Our target is the N-terminal MaoC-like dehydratase domain of a bacterial protein: MYLDKFKIKDQLCEFDIELNEEYIFDYYNSCGINFHDYQYVFPTELATLSLKYFLEKFPIPNGSIHTSQEIEITTPIKIGSKLTCRAFLDSIKEIRGRGIVIVNIKYTKSKKILGHANATLLVPLS

We start from this 73-residue minibinder: QTFRIRADKIFFKDYRYDEDGELREVPVVLVRIYDNNGELVEEVEVEYDEDASEEEIHKLILKKVMPAKYPFQ

Structure prediction before any mutation:
């Protein structure tokens, strides 16, 4: 079963993200966004990128759905930064044969927490 | 200044009918942005295709939200 060996507040995994300037600029350009003199990454891009890396390290069962995302950044994050991301099991509840799982990811640079995100995943339990 | 951003996948009933005679369900991501006082400063609804990837959905969000409006100055 998915997450059987973990308890609430356990660290699920740890990974680094590099917010490479070329990658970020290409990302915005692919959406047709007029990119100006940005120095800082927009929070939703960080949430999307960190969830992608999390799922590469910690795959979810087939049939799972990402239903909700929340992100709060308390310190602006410059494009070009390298962050350490630590993912935790925030909660898991069973409803109608599915698990509602909240994964919390904390973003750190130079031992300082810069923000966090919560991803809500609806996962099959069987 | 800080922002808290929340995105929730929901369904709206469309005024159009599907091939079975039921109202179409339209998949939408509802994006809410709050300032550091907890006040809602933007709310957008973004329609997406049911088979869209997370990256595709996020890019649709970026097209509706104006990131330059929220610079971390």
């Amino acid at each position: 079963m998915y997450l059987d060996k973990f308890k609430i507040k356990d660290q699920l995994c740890e990974f680094d993200i590099e917010l490479n300037e070329e990658y970020i600029f290409d990302y915005y350009n692919s959406c047709g966004i007029n990119f100006h003199d940005y120095q800082y990454v927009f929070p939703t891009e960080l949430a999307t990128l960190s969830l992608k890396y999390f799922l590469e390290k910690f795959p979810i069962p087939n049939g799972s759905i990402h239903t909700s995302q929340e992100i709060e950044i308390t310190t602006p994050i410059k494009i070009g930064s390298k962050l350490t991301c630590r993912a935790f099991l925030d909660s898991i509840k069973e409803i109608r044969g599915r698990g509602i799982v909240i994964v919390n990811i904390k973003y750190t640079k130079s031992k300082k927490i810069l923000g966090h995100a919560n991803a809500t995943l609806l996962v099959p339990l069987s | 200044q800080t922002f808290r951003i929340r995105a929730d996948k929901i369904f709206f009933k469309d005024y159009r009918y599907d091939e079975d005679g039921e109202l179409r369900e339209v998949p939408v991501v509802l994006v809410r942005i709050y300032d550091n006082n907890g006040e809602l400063v933007e709310e957008v609804e973004v329609e997406y295709d049911e088979d869209a990837s997370e990256e595709e959905i996020h890019k649709l969000i970026l097209k509706k939200v104006m990131p330059a409006k929220y610079p971390f100055q």

The site includes a target strand, H66 to I73, which pairs with the binder's first strand. Beside it, the binder's helix lies against target helix residues Y27, Y28, C31, T44 and T48, while its tail reaches target loop residues Y38, Y40, F42 and P76. Every structure and outcome here is computed, with no experiment behind it. Each variant is compared with the baseline, the best design so far.

## Variant 1

In complex with the target, R6N, L62Q and F72L together are predicted to reduce affinity sharply. The model cannot place this variant reliably, so we have only the old contacts. Binder R6 forms a salt bridge with target E70, L62 nestles among target Y27, Y28, C31, I33 and F42, and F72 meets target Y40, P43 and P76. Polar glutamine may suit that greasy pocket poorly.

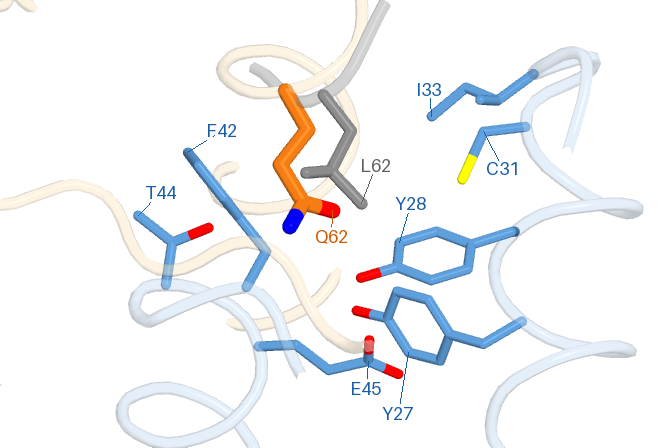
L62Q overlaid on the baseline's pose near target Y27, Y28 and F42, with the old side chain gray, the new one orange and target residues blue. Each close-up shows one of several predicted models, with close polar atoms joined by dashes; the text goes by what most predictions agree on, which may be fewer bonds.

## Variant 2

So, K59M, L62V and P67T versus the baseline: the variant is predicted to bind much more weakly. Methionine gives up the lysine's hydrogen bond to target S30, the shorter valine no longer reaches target Y28 or I33, and threonine loses the proline's hold on target Y38 and F42. These losses plausibly add up.

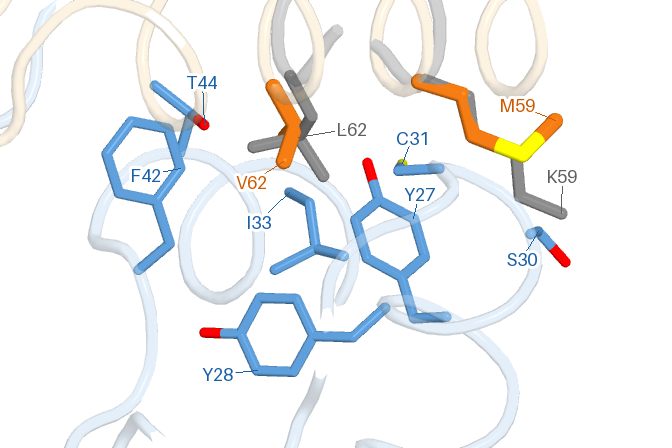
L62V and K59M with target Y27, S30, C31 and F42.

## Variant 3

K59M, K63R and F72V render the binder far less potent in the prediction. Arginine keeps the contact with target C31 and adds a hydrogen bond to the target's S30 backbone. But binder M59 now touches only target Y27, and V72 loses target Y40, which may outweigh that gain.

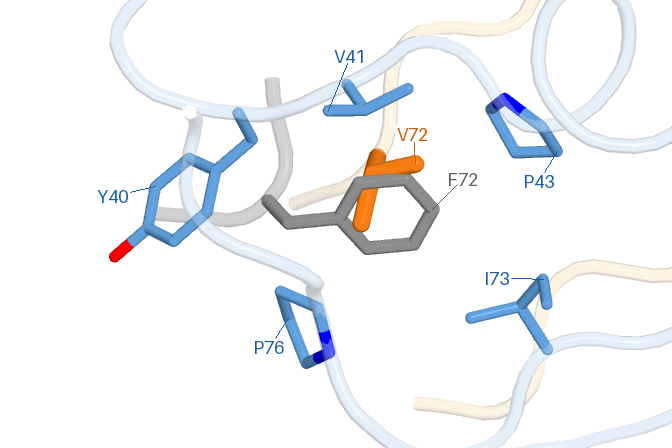
F72V with target Y40, P43 and P76.

## Variant 4

The K9T, E47I and H58D variant is a predicted affinity-enhancing change, and becomes our baseline. The pose shifts, and the strand pairing slides by two residues: binder position 9 moves from target T67 to Q69, position 7 from Q69 to I71, and position 5 from I71 to I73.

In the binder's helix, aspartate keeps the histidine's hydrogen bonds to target Y27 and T44 while touching less of the surface. Binder position 47 has no lasting contact before or after. The new pairing may be the advantage, but we cannot credit any single mutation.

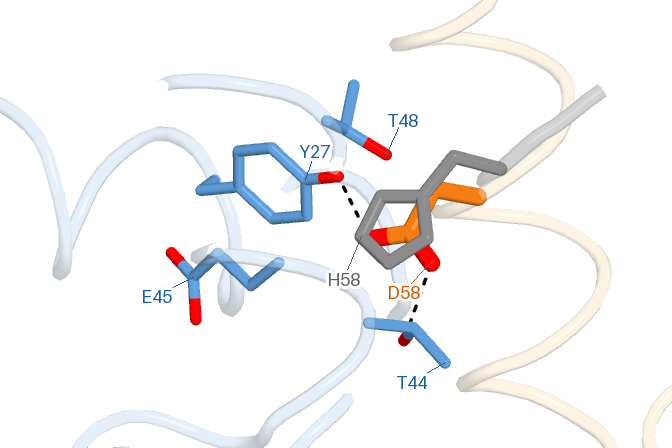
H58D with target Y27, T44, E45 and T48.

## Variant 5

Now D58V, K59D and F72I against this baseline: we expect far weaker binding. No dependable pose emerges. Valine cannot make the aspartate's side-chain hydrogen bonds to target Y27 and T44, and aspartate lacks the lysine's long reach across target Y27, S30 and C31. The aromatic ring beside target Y40 goes too.

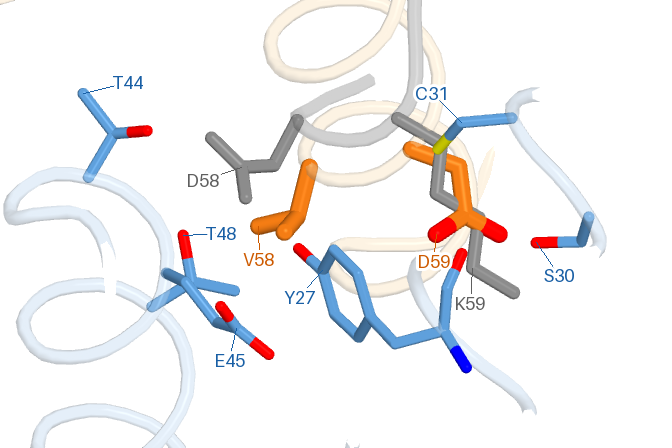
D58V and K59D overlaid on the baseline's pose, near target Y27, S30 and T44.

## Variant 6

F3Q, I10Q and E54K leave the binder with much lower predicted potency. Binder F3 rests on target P76, which glutamine only grazes. Lysine stays beside target H66 but loses the glutamate's hydrogen bond. Binder position 10 merely brushes the target either way, so the other changes, or an effect on folding, seem likelier causes.

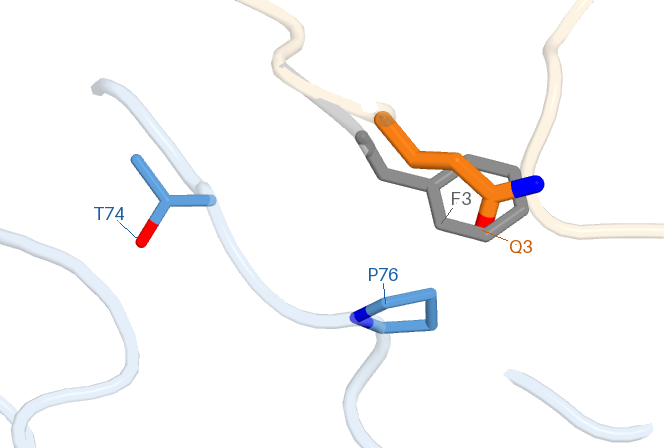
F3Q with target T74 and P76.

## Variant 7

Together, D58H, L62A and Q73I are computed to reduce affinity. Histidine returns to binder position 58, but now hydrogen-bonds to target T48 instead of Y27 and T44. Alanine gives up the leucine's contacts with target Y27, C31 and F42, probably leaving a hollow. At the binder's tip, isoleucine loses the glutamine's contact with target Y38.

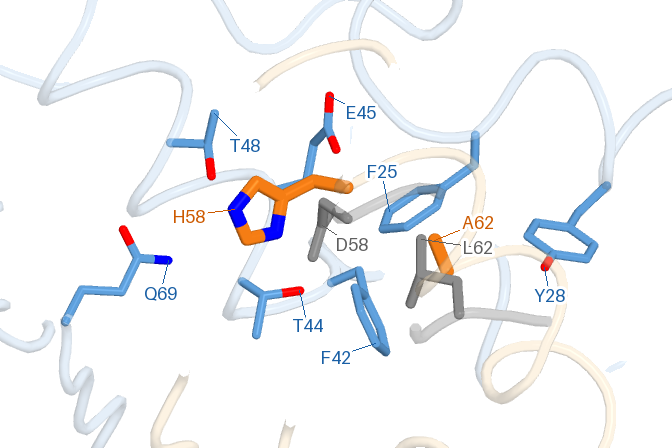
D58H and L62A with target Y28, F42, T44 and T48.

## Variant 8

So, R4W, E54I and Q73K versus the baseline: the variant binds more weakly in the model. Tryptophan spreads across target Y40, I73, T74 and P76, but the arginine's salt bridge to target E72 goes, as does binder F3's contact with target P76. Binder position 54 moves from target H66 to T48, and position 73 from target Y38 to D37. The broad new aromatic contact apparently does not compensate.

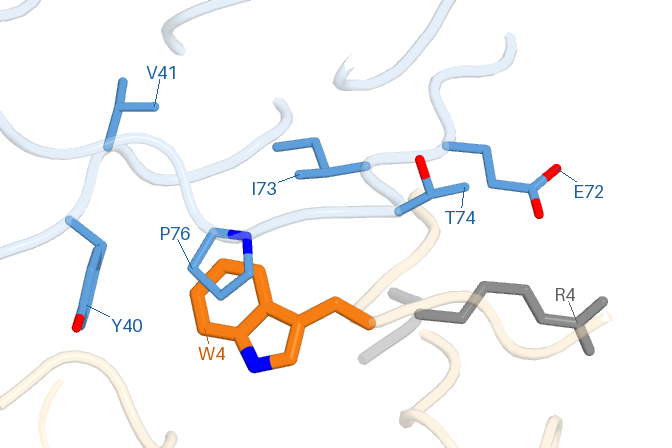
R4W with target Y40, E72, I73 and P76.

## Variant 9

I5A, A7V and E54W make the binder less potent, by prediction. Both strand positions keep their backbone hydrogen bonds. Alanine loses the isoleucine's packing against target P43 and I73, although valine picks up P43. Tryptophan leaves target H66 for L51, K52 and L55. Binder R6, T9 and F11 also lose contacts, suggesting a looser fit along the strand.

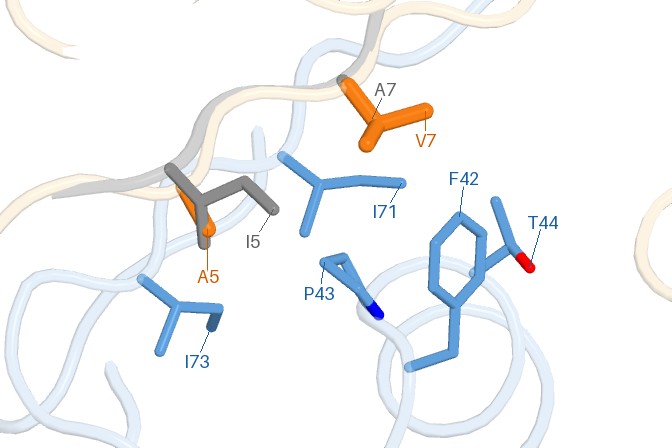
A7V and I5A with target P43, I71 and I73.

## Variant 10

The T9M, E54M and L62I variant is predicted to be roughly affinity-neutral, so the baseline stays. Binder M9 retains the backbone pairing with target Q69 and reaches target T44. Isoleucine preserves the leucine's contacts with target Y27, C31 and F42, as its similar bulk might suggest. Binder M54 trades target H66 for L51 and K52, so that hydrogen bond looks dispensable, at least in this combination.

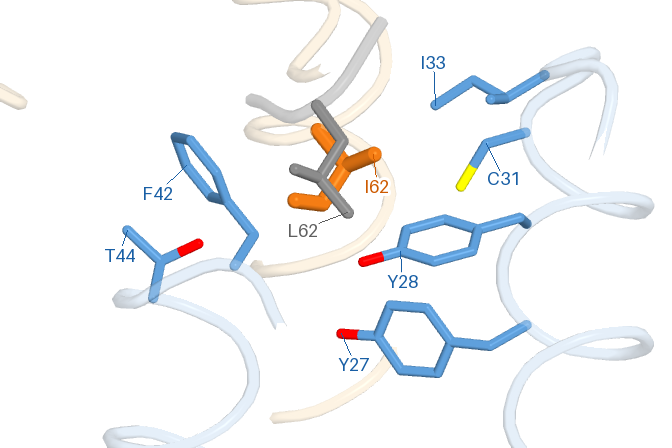
L62I with target Y27, C31 and F42.

## Variant 11

Set F3L, I5E and L62M against the baseline, and predicted binding is far weaker. The model finds no convincing placement. Leucine and methionine keep their positions hydrophobic, whereas glutamate puts a charge where binder I5 lies against target P43 and I73. That mismatch is my main suspect, though it is not tested alone.

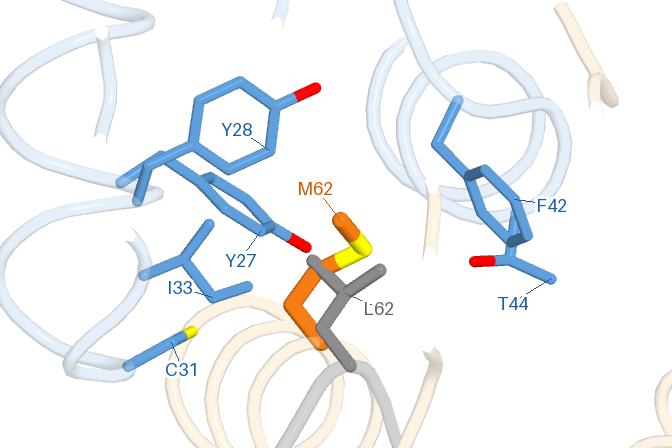
L62M overlaid on the baseline's pose, near target Y27, C31 and F42.

## Variant 12

R6M, D58M and P67V render the binder much less potent in the calculation, again without a trustworthy pose. In the baseline, binder R6 lies against target E72 and P67 against target Y38. Methionine at binder position 58 cannot reproduce the hydrogen bonds to target Y27 and T44, and losing proline may also loosen the tail.

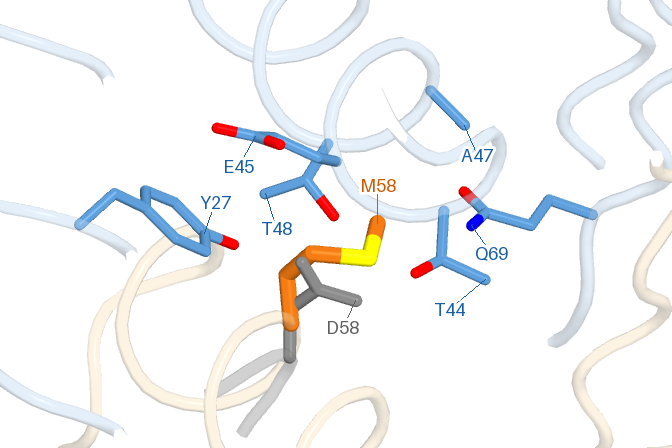
D58M overlaid on the baseline's pose, near target Y27, T44 and T48.

## Variant 13

With T9E, F11Q and F72L, the predicted change is a large loss of affinity. Glutamate adds a hydrogen bond to target Q69, and leucine touches target Y38 and P76 as well as Y40, though binder Q73 loses target Y38. Binder Q11 keeps its backbone pairing but lacks the phenylalanine's packing against target H66 and T67. Losing that ring may be costly, though the contacts do not settle it.

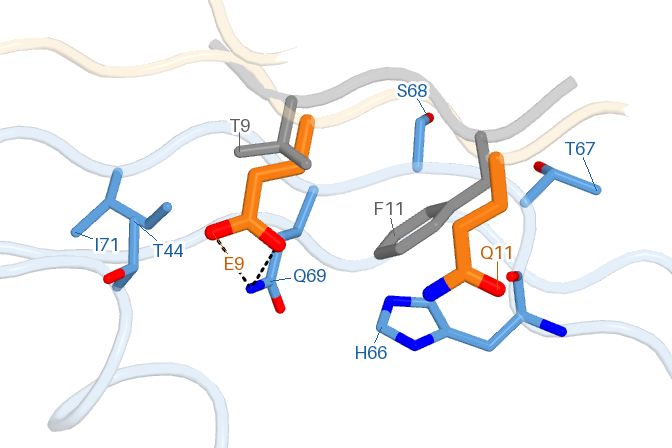
T9E and F11Q with target H66, T67 and Q69.

## Variant 14

So, P27N, V29A and L60K versus the baseline: the variant is predicted to bind tighter, and we carry it forward. None of these binder positions, in the second strand and the helix, holds a contact with the target before or after. Elsewhere, binder F11 gains target S68 and Q73 loses target Y38. The contacts explain little, and the effect may act through the binder's own fold.

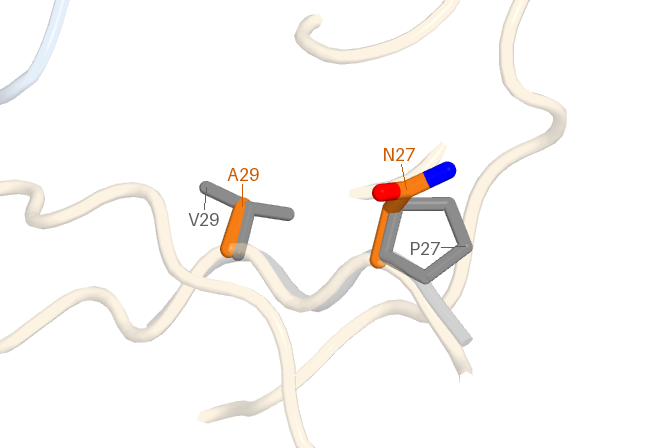
P27N and V29A, with no target residue near enough to draw.

## Variant 15

I10L, D49P and A68I leave predicted potency about where it was, and the baseline stands. Binder position 10 still only skims target T67 and S68, and position 49 remains out of contact. Binder positions 67 and 68 let go of target Y38, and L62 and K63 of target C31. Binder M66 meanwhile engages target Y28, I33 and Y38, perhaps balancing the losses.

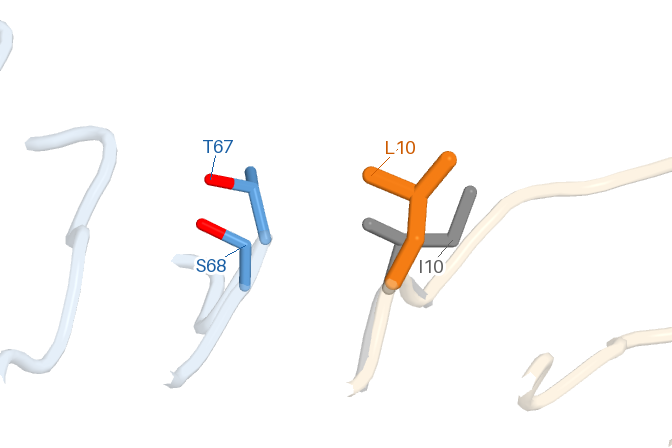
I10L with target T67 and S68.

## Variant 16

The R6H, A7E and F72L variant is expected to reduce affinity greatly, and its placement is unresolved. In the baseline, binder R6 lies along target E72, A7 pairs with target I71, and F72 meets target Y38, Y40 and P76. Glutamate may be too large and charged for the alanine's spot, and the other replacements could add to the cost.

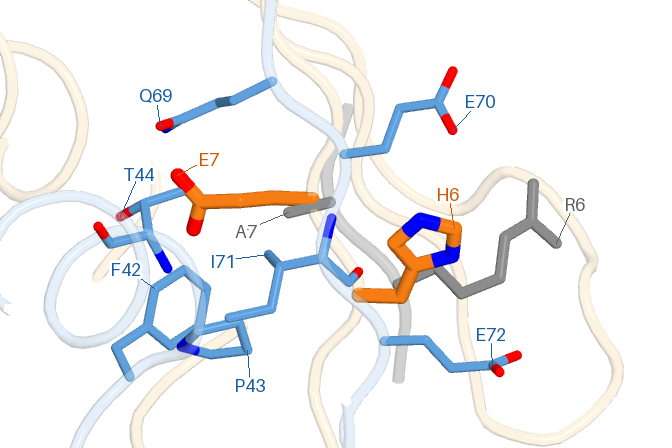
A7E and R6H overlaid on the baseline's pose, near target P43, I71 and E72.

## What this target wants

The best design is variant 14, carrying K9T, P27N, V29A, E47I, H58D and L60K. It improves on the start in predicted binding, and its interface is modelled with confidence: QTFRIRADTIFFKDYRYDEDGELREVNVALVRIYDNNGELVEEVEVIYDEDASEEEIDKKILKKVMPAKYPFQ

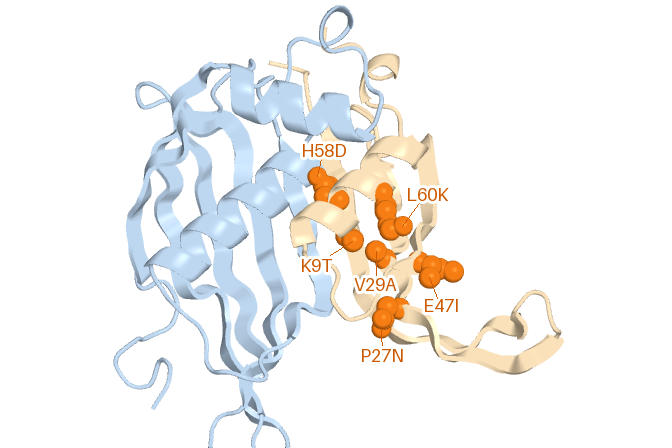
The final complex, with the target pale blue, the binder pale orange and side chains that differ from the start as orange spheres.

Mutations always come in groups here, so lessons about single positions are inferences. The predictions favor a binder strand whose positions 5, 7, 9 and 11 pair with target I73, I71, Q69 and T67. They favor a hydrophobic residue at 5, a small one at 7, phenylalanines at 3 and 11, and arginines at 4 and 6 beside target E72.

On the binder's helix, they favor D58 hydrogen-bonding to target Y27 and T44, K59 reaching target S30, and leucine or isoleucine at 62 against target Y27, C31 and F42. In the tail, they favor P67 and F72 against the target's aromatic loop. Binder position 54 appears more forgiving, and positions away from the interface can matter too.

The changes to avoid, judging by the predictions, are glutamate at binder positions 5, 7 or 9, a nonpolar residue at 58, a smaller or polar one at 62, and swapping the phenylalanines for smaller or polar side chains.